The binder covered a largely helical surface on the beta subunit of an aromatic-ring-hydroxylating dioxygenase from unclassified Burkholderiales. Exposed hydrophobic side chains ran along this surface, flanked by charged residues and a loop bearing a tryptophan.

Target sequence: MEQTETLKTPATAAAQTATGKQIRHGEPVYNELMHFLIEEAHLLDSALYKQWVGLLAEDVMISMPVRQTVNRKRGDGRSQLCWLYDDKAALTFKALRYLGDSAWADDPPSRIRRMITNVRVHETKVPEEYLVQSYLQLQRNSGNQHNFTTFSARRDDIMRRSGTGWLIAQRDILVDQAVLGQPNLGFMI

Starting sequence of the 84-residue minibinder: SEEDEFLAALESGNAKDIVKFLLDFVKEQAKERGLSPEKTREVLEDMMDLLLDFFKKNPEKFNGDVEFDEEYFEKMIEEFLKSM

Modelled complex:
């Protein structure tokens, strides 16, 4: 699922380092952002992809870099590869495709549950933007299968305040599994 | 690939090409999965809303008739559902 064979750098070289003040559990901004993450997961698990696209900033970038060993030595100048590297247009395309894939009269093709935990919130240098780190565990059962496919990742988000709500400005998905050769990766946001 | 072709259609900004890709895609899904007319309409209306919002917010990407709007999409959806 590579997006390109040439040198590629994610929109951000790495997840943003938490250098700002930590917003602690129970503070108003923390509670708002935790609620946002819970509602986002609900939208995605409910196949409400139109509403989910509405949570994206116009300049959003979502990336999922391929994990690489630090001991790799290369004469070819390899760059960071990504499973996902999507702007607003690409994410809208995925939403359109998933709307078609989710259209079932009585029995959906798969069932997905997203569990979002270990949420940490920090200020950034931009007053209206916060660094939100979370763990994602996703379980999916496809059709007649007896077992669940699982996906485990850390997400580093830049969340931007917009009026009384929030938008996803950036999401870097750091996958715990070194190899993602399995199908159904298109649902792992 | 289909993903690349749809992205190219979207980037072209041509309403007829984009709608054709979406309807062909949904038609294929309906055959494979037995979609009800009611569910099919819901999906197509959500797709329409996404596209209209996208081009409203990115008017420079639109390349075509200014009548690419809700009325056009509703007409295409109705014709498609009658053909099911």
């Amino acid at each position: 699922m590579e997006q390109t064979e040439t040198l590629k750098t994610p929109a951000t070289a790495a997840a943003q380092t938490a250098t700002g003040k930590q917003i602690r559990h129970g503070e108003p901004v923390y509670n708002e952002l935790m609620h946002f993450l819970i509602e986002e997961a609900h939208l995605l698990d409910s196949a409400l992809y139109k509403q989910w696209v509405g949570l994206l900033a116009e300049d959003v970038m979502i990336s999922m870099p391929v994990r690489q060993t630090v001991n790799r030595k290369r004469g070819d100048g390899r760059s960071q590869l990504c499973w996902l590297y999507d702007d607003k247009a690409a994410l809208t395309f995925k939403a359109l495709r998933y709307l078609g894939d989710s259209a079932w009269a009585d029995d959906p093709p798969s069932r997905i549950r997203r569990m979002i935990t270990n949420v940490r919130v920090h200020e950034t240098k931009v007053p209206e933007e916060y660094l939100v780190q979370s763990y994602l565990q996703l379980q999916r059962n496809s059709g007649n299968q007896h077992n669940f496919t699982t996906f485990s990742a850390r997400r580093d988000d830049i969340m931007r305040r917009s009026g009384t709500g929030w938008l996803i400005a950036q999401r870097d998905i750091l996958v715990d599994q070194a190899v993602l050769g399995q199908p159904n990766l298109g649902f792992m946001i | 690939s289909e993903e690349d072709e749809f992205l190219a259609a979207l980037e072209s900004g041509n309403a007829k090409d984009i709608v054709k890709f979406l309807l062909d895609f949904v038609k294929e899904q309906a055959k494979e999965r037995g979609l009800s007319p009611e569910k099919t309409r819901e999906v197509l209306e959500d797709m329409m809303d996404l596209l209209l919002d996208f081009f409203k917010k990115n008017p420079e990407k639109f390349n075509g008739d200014v009548e690419f709007d809700e009325e056009y999409f509703e007409k295409m959806i109705e014709e498609f559902l009658k053909s099911m």

All structures and binding effects here were predicted rather than measured, and could be mistaken. Every substitution was in the binder, and each variant was built on the best design so far and compared with it.

## Variant 1: E3R/L22Y

The E3R/L22Y variant lost on predicted affinity. In the binder's first helix, E3 had formed a salt bridge with target K94. Arginine kept the contact with target F93 but could not pair with a lysine. In the second helix, Y22 still touched target L96 and added a hydrogen bond to its backbone, apparently too little compensation. The starting design stayed.

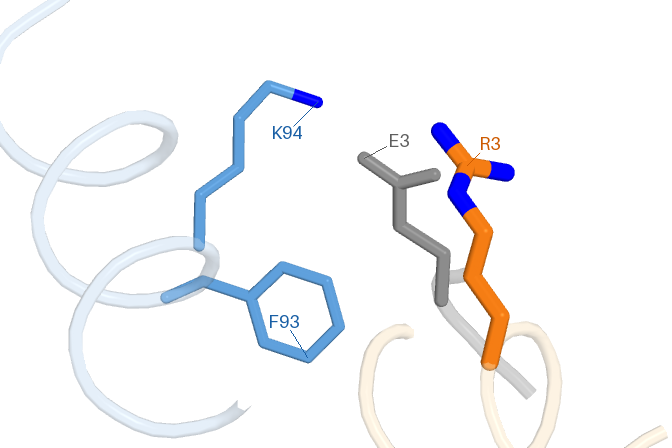
E3R near target F93 and K94, with the old side chain gray, the new one orange and target residues blue. Each close-up shows one of several predicted models, with close polar atoms joined by dashes; only those that persist from model to model count as bonds in the text.

## Variant 2: K39F/M47L

K39F/M47L sent predicted binding sharply down. In the third helix, K39 had touched target A103, and M47 had lain against target L96 and L99. The variant could not be placed reliably on the target, so the cause remained unclear. Both substitutions were dropped.

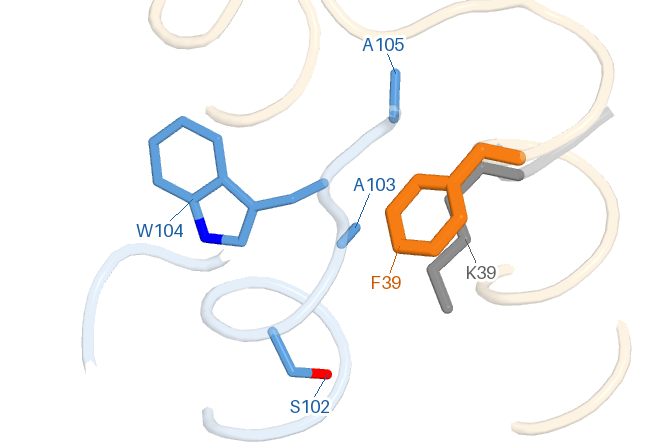
K39F, laid onto the earlier design's pose, near target A103 and W104.

## Variant 3: L35Y/D46W

For L35Y/D46W, the computed result was a large loss, and the pair was discarded. Binder loop residue L35 had touched target A103, while D46 had touched target L99 and paired with target K50. No dependable binding arrangement emerged, but tryptophan cannot form that salt bridge and may also have been too bulky.

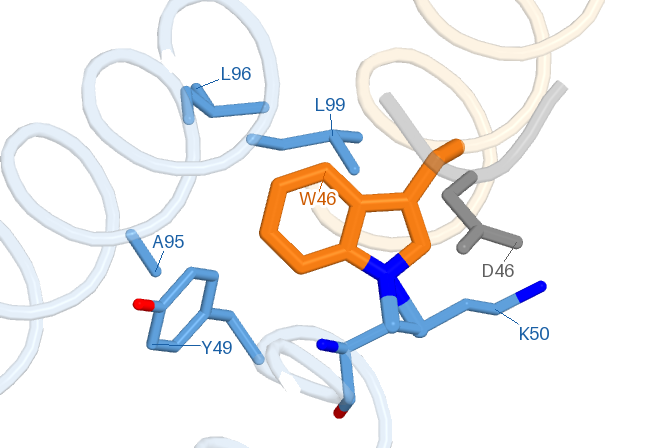
D46W near target K50, L96 and L99.

## Variant 4: E3I/F6L/K39R/D49Y

With E3I/F6L/K39R/D49Y, the binder was expected to grip far more loosely. The set removed the acids that paired with target K94 and K50, along with the ring that lay against target F93 and L96. K39R kept its charge. With the variant's position uncertain, no single substitution could be blamed, and none was kept.

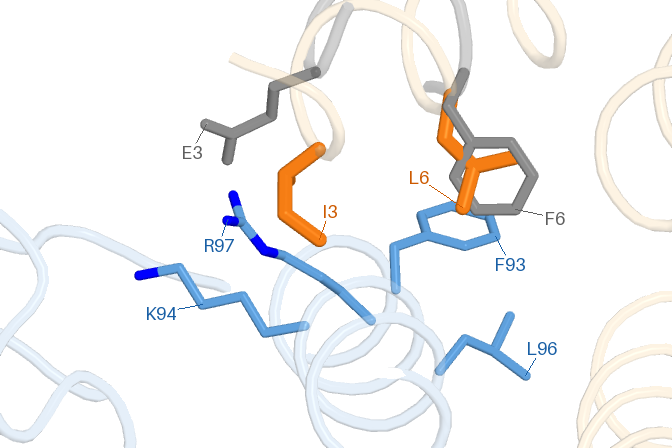
E3I and F6L near target F93, K94, L96 and R97.

## Variant 5: L7F/R33K/D49N/F54H

L7F/R33K/D49N/F54H was likely a major setback and was set aside. Binder L7 had only grazed the target, R33 had paired with target D101, and F54 had touched target A89. Neutralizing D49 and putting a more polar ring at 54 were plausible costs, but the modelled complex was too uncertain to tell.

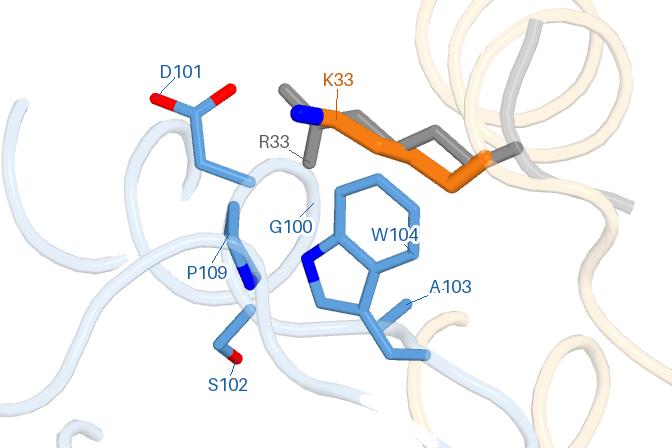
R33K, laid onto the earlier design's pose, near target D101, W104 and P109.

## Variant 6: F25Q/Q29N

Following F25Q/Q29N, predicted binding was enhanced. In the second helix, F25 had rested against target R97, and Q29 had hardly reached the target. The new Q25 touched target G100 and hydrogen-bonded to D101 and the R97 backbone. N29 bonded to the target's G100 backbone and touched W104.

Amides can both donate and accept hydrogen bonds, which probably suited the exposed backbone at this end of the target helix. Elsewhere, binder L10 and F54 gained contact with target F93, while binder E2 lost its salt bridge to R97. This became the best design so far.

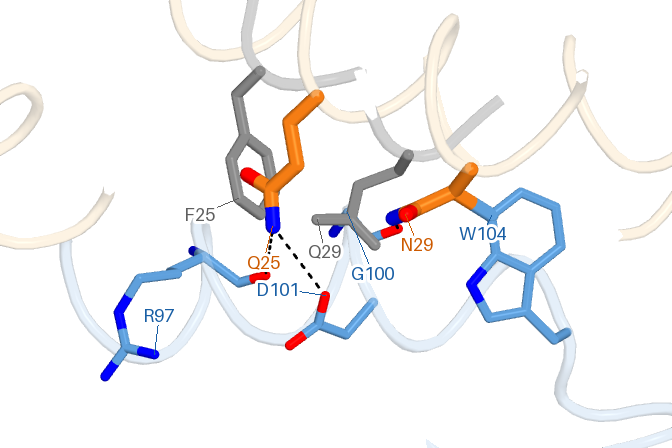
F25Q and Q29N near target R97, G100, D101 and W104.

## Variant 7: E3Q/F6I/N29S/D49N

The E3Q/F6I/N29S/D49N variant lost on computed affinity. Binder E3 had by now paired with target R97, and glutamine kept only its hydrogen bond to target N184. I6 lost contact with target F93, the shorter S29 lost the bond to target G100, and N49 could not form the salt bridge to target K50. Any of these could have contributed, and none was retained.

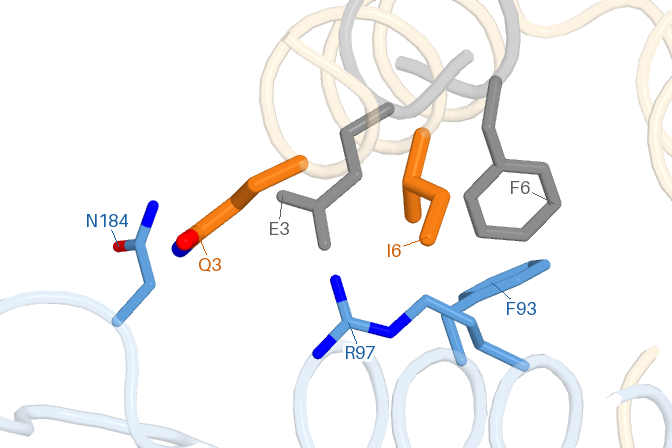
E3Q and F6I near target F93, R97 and N184.

## Variant 8: L22Q/N29Y/A30E/F54R

L22Q/N29Y/A30E/F54R brought modelled binding far down and was rejected. It put polar groups where binder L22 had met target L96 and F54 had met target A89 and F93. It also replaced the hydrogen-bonding N29 with a bulky ring, while A30 had no lasting contact to lose. Disrupted hydrophobic packing was a reasonable guess, though no trustworthy placement was found.

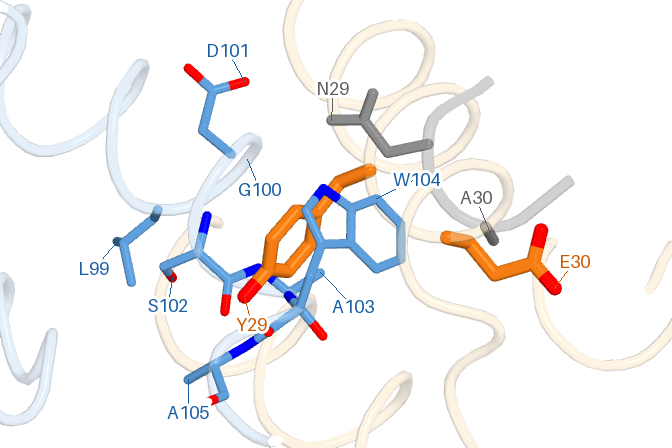
N29Y and A30E, laid onto the earlier design's pose, near target G100, D101 and W104.

## Variant 9: V43S/D49N

For V43S/D49N, the prediction was a large loss, so neither was kept. S43 still touched target A103, as valine had, but offered less nonpolar surface. N49 again gave up the salt bridge to target K50. Both changes could have mattered, since neither was tested alone.

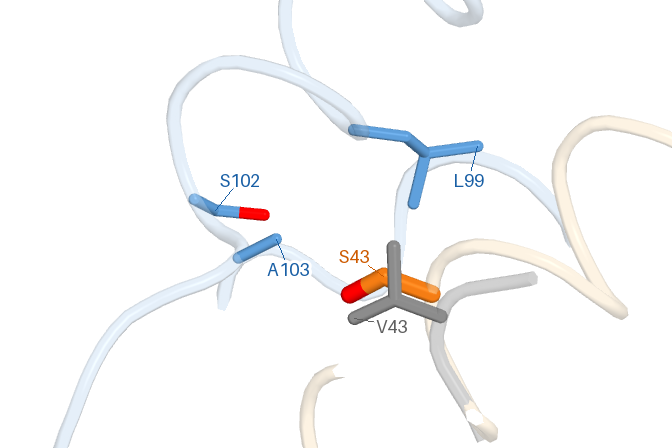
V43S near target L99, S102 and A103.

## Variant 10: V43I

With V43I, the binder was expected to hold about as tightly as the best design so far. The longer side chain touched target L99 instead of A103, and binder R33 lost a contact with target P109. This looked like an even trade, and valine stayed.

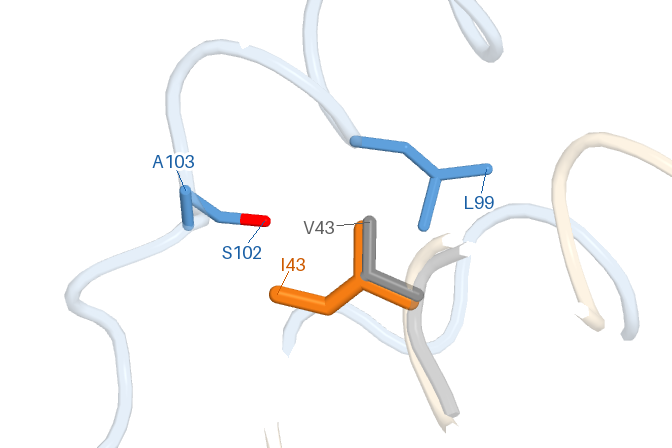
V43I near target L99, S102 and A103.

## Variant 11: F6Y/L7W/M47I/F54L

F6Y/L7W/M47I/F54L was likely an improvement. Y6 kept the ring contacts with target F93 and R97 and added a hydrogen bond to the F93 backbone. W7 reached target K94, whereas leucine had made no consistent contact. I47 preserved methionine's contacts with target L96 and L99, and L54 added target T92 to A89 and F93.

Binder L50 also gained target T92, and binder F62 gained F93. Fuller coverage around F93 probably helped, though the credit could not be divided. All four substitutions were carried forward.

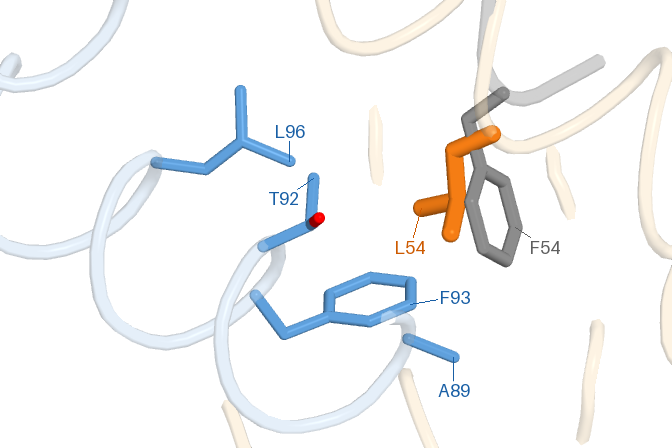
F54L near target A89, T92, F93 and L96.

## Variant 12: R33N/L35M

Following R33N/L35M, predicted binding was essentially unaltered. N33 lost arginine's hydrogen bonds to the backbone of target D101 and A103, and M35 lost leucine's contacts with target A103 and A105. Both still touched target W104, suggesting that the other loop contacts were dispensable here. The pair was not adopted.

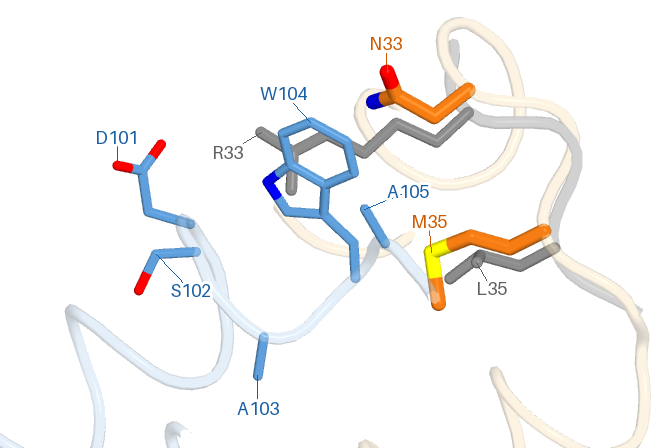
R33N and L35M near target D101, A103, W104 and A105.

## Variant 13: Y6F/N29K

The Y6F/N29K variant lost heavily on predicted affinity and was dropped. F6 kept its ring contacts but lacked the hydroxyl that had bonded to the target's F93 backbone. K29 gained a salt bridge with target D101 and contact with W104, but lost the bond to the G100 backbone. An exposed charge pair was apparently a poor exchange for these backbone hydrogen bonds.

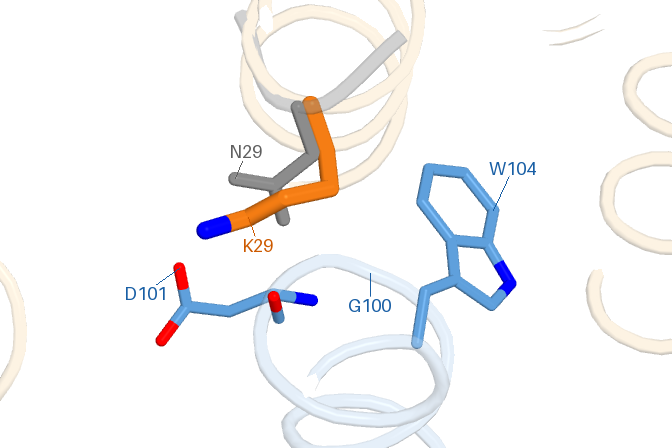
N29K near target G100, D101 and W104.

## Variant 14: L35Y

L35Y left computed binding flat, and leucine stayed. Tyrosine kept contact with target A103 and W104 but lost A105. Its tolerance here pointed to D46W as the likelier problem in variant 3, although the surrounding binder had since changed.

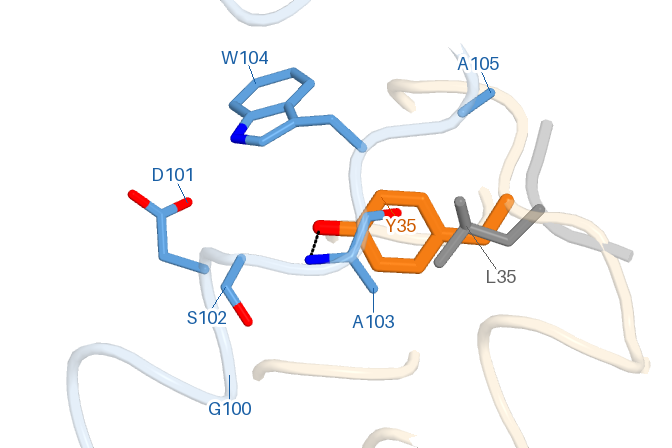
L35Y near target A103, W104 and A105.

## Variant 15: L10V

For L10V, the predicted result was a gain. Both side chains touched target F93 from the first helix. Binder K61 gained contact with target A89, while binder I18 lost F93 and Q25 lost packing against R97. The smaller valine may have let the helices settle differently, but the contacts did not clearly explain the gain. L10V was carried forward.

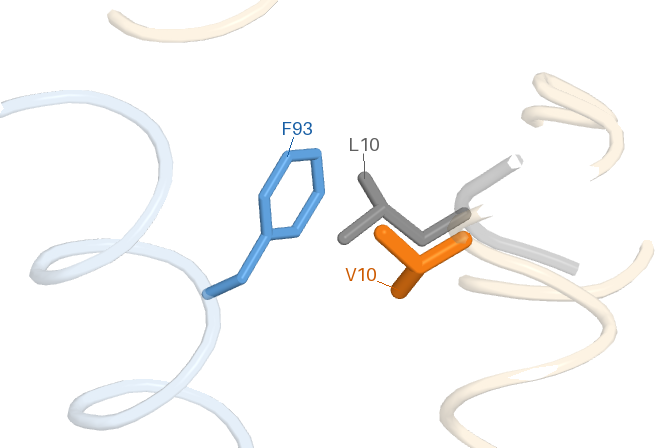
L10V near target F93.

## Variant 16: K39E

With K39E, the binder was expected to grip about as tightly as before. Neither lysine nor glutamate made lasting contact with the target, which probably explained why reversing the charge mattered so little. Lysine stayed.

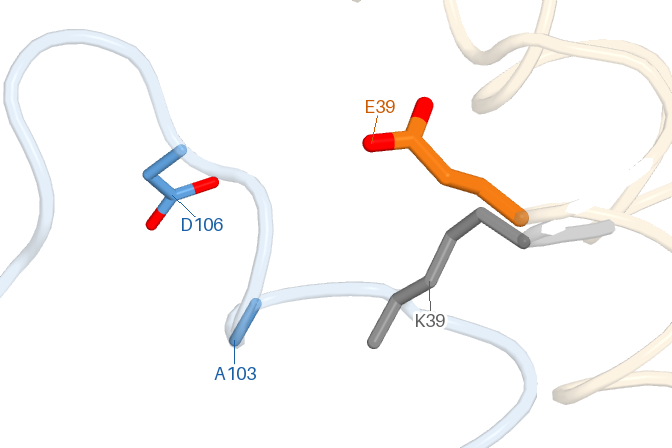
K39E near target A103 and D106.

## The final design and the target's preferences

Variant 15 was the best overall, carrying F6Y/L7W/L10V/F25Q/Q29N/M47I/F54L. It was predicted to bind far better than the starting design, with a confidently modelled interface.

Final sequence: SEEDEYWAAVESGNAKDIVKFLLDQVKENAKERGLSPEKTREVLEDIMDLLLDLFKKNPEKFNGDVEFDEEYFEKMIEEFLKSM

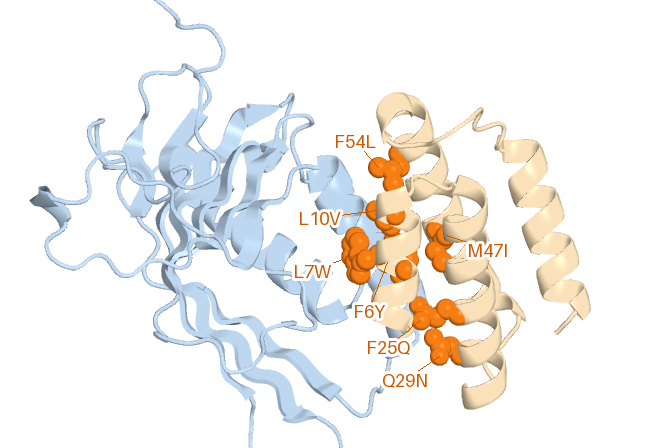
The final complex, with the target pale blue, the binder pale orange and side chains that differ from the start as orange spheres.

The predictions favored hydrophobic coverage of target F93, L96 and L99. Binder Y6, W7, V10, L54 and F62 surrounded F93, while L22, I47, L50 and L51 covered L96. Bigger was not always better, since valine beat leucine at binder position 10 and matched isoleucine at 43.

At the edges of this patch, the models favored hydrogen bonds to the target, especially its backbone: tyrosine at binder position 6, glutamine at 25 and asparagine at 29. They also favored keeping binder E3 opposite target R97, and D46 and D49 opposite target K50. Binder positions 33, 35 and 39 tolerated some change.

The changes to avoid were removing those acids, replacing N29, or putting polar side chains at binder positions 22, 43 and 54. Each appeared only in variants with weaker predicted binding, though always alongside other substitutions, so their individual costs remained uncertain.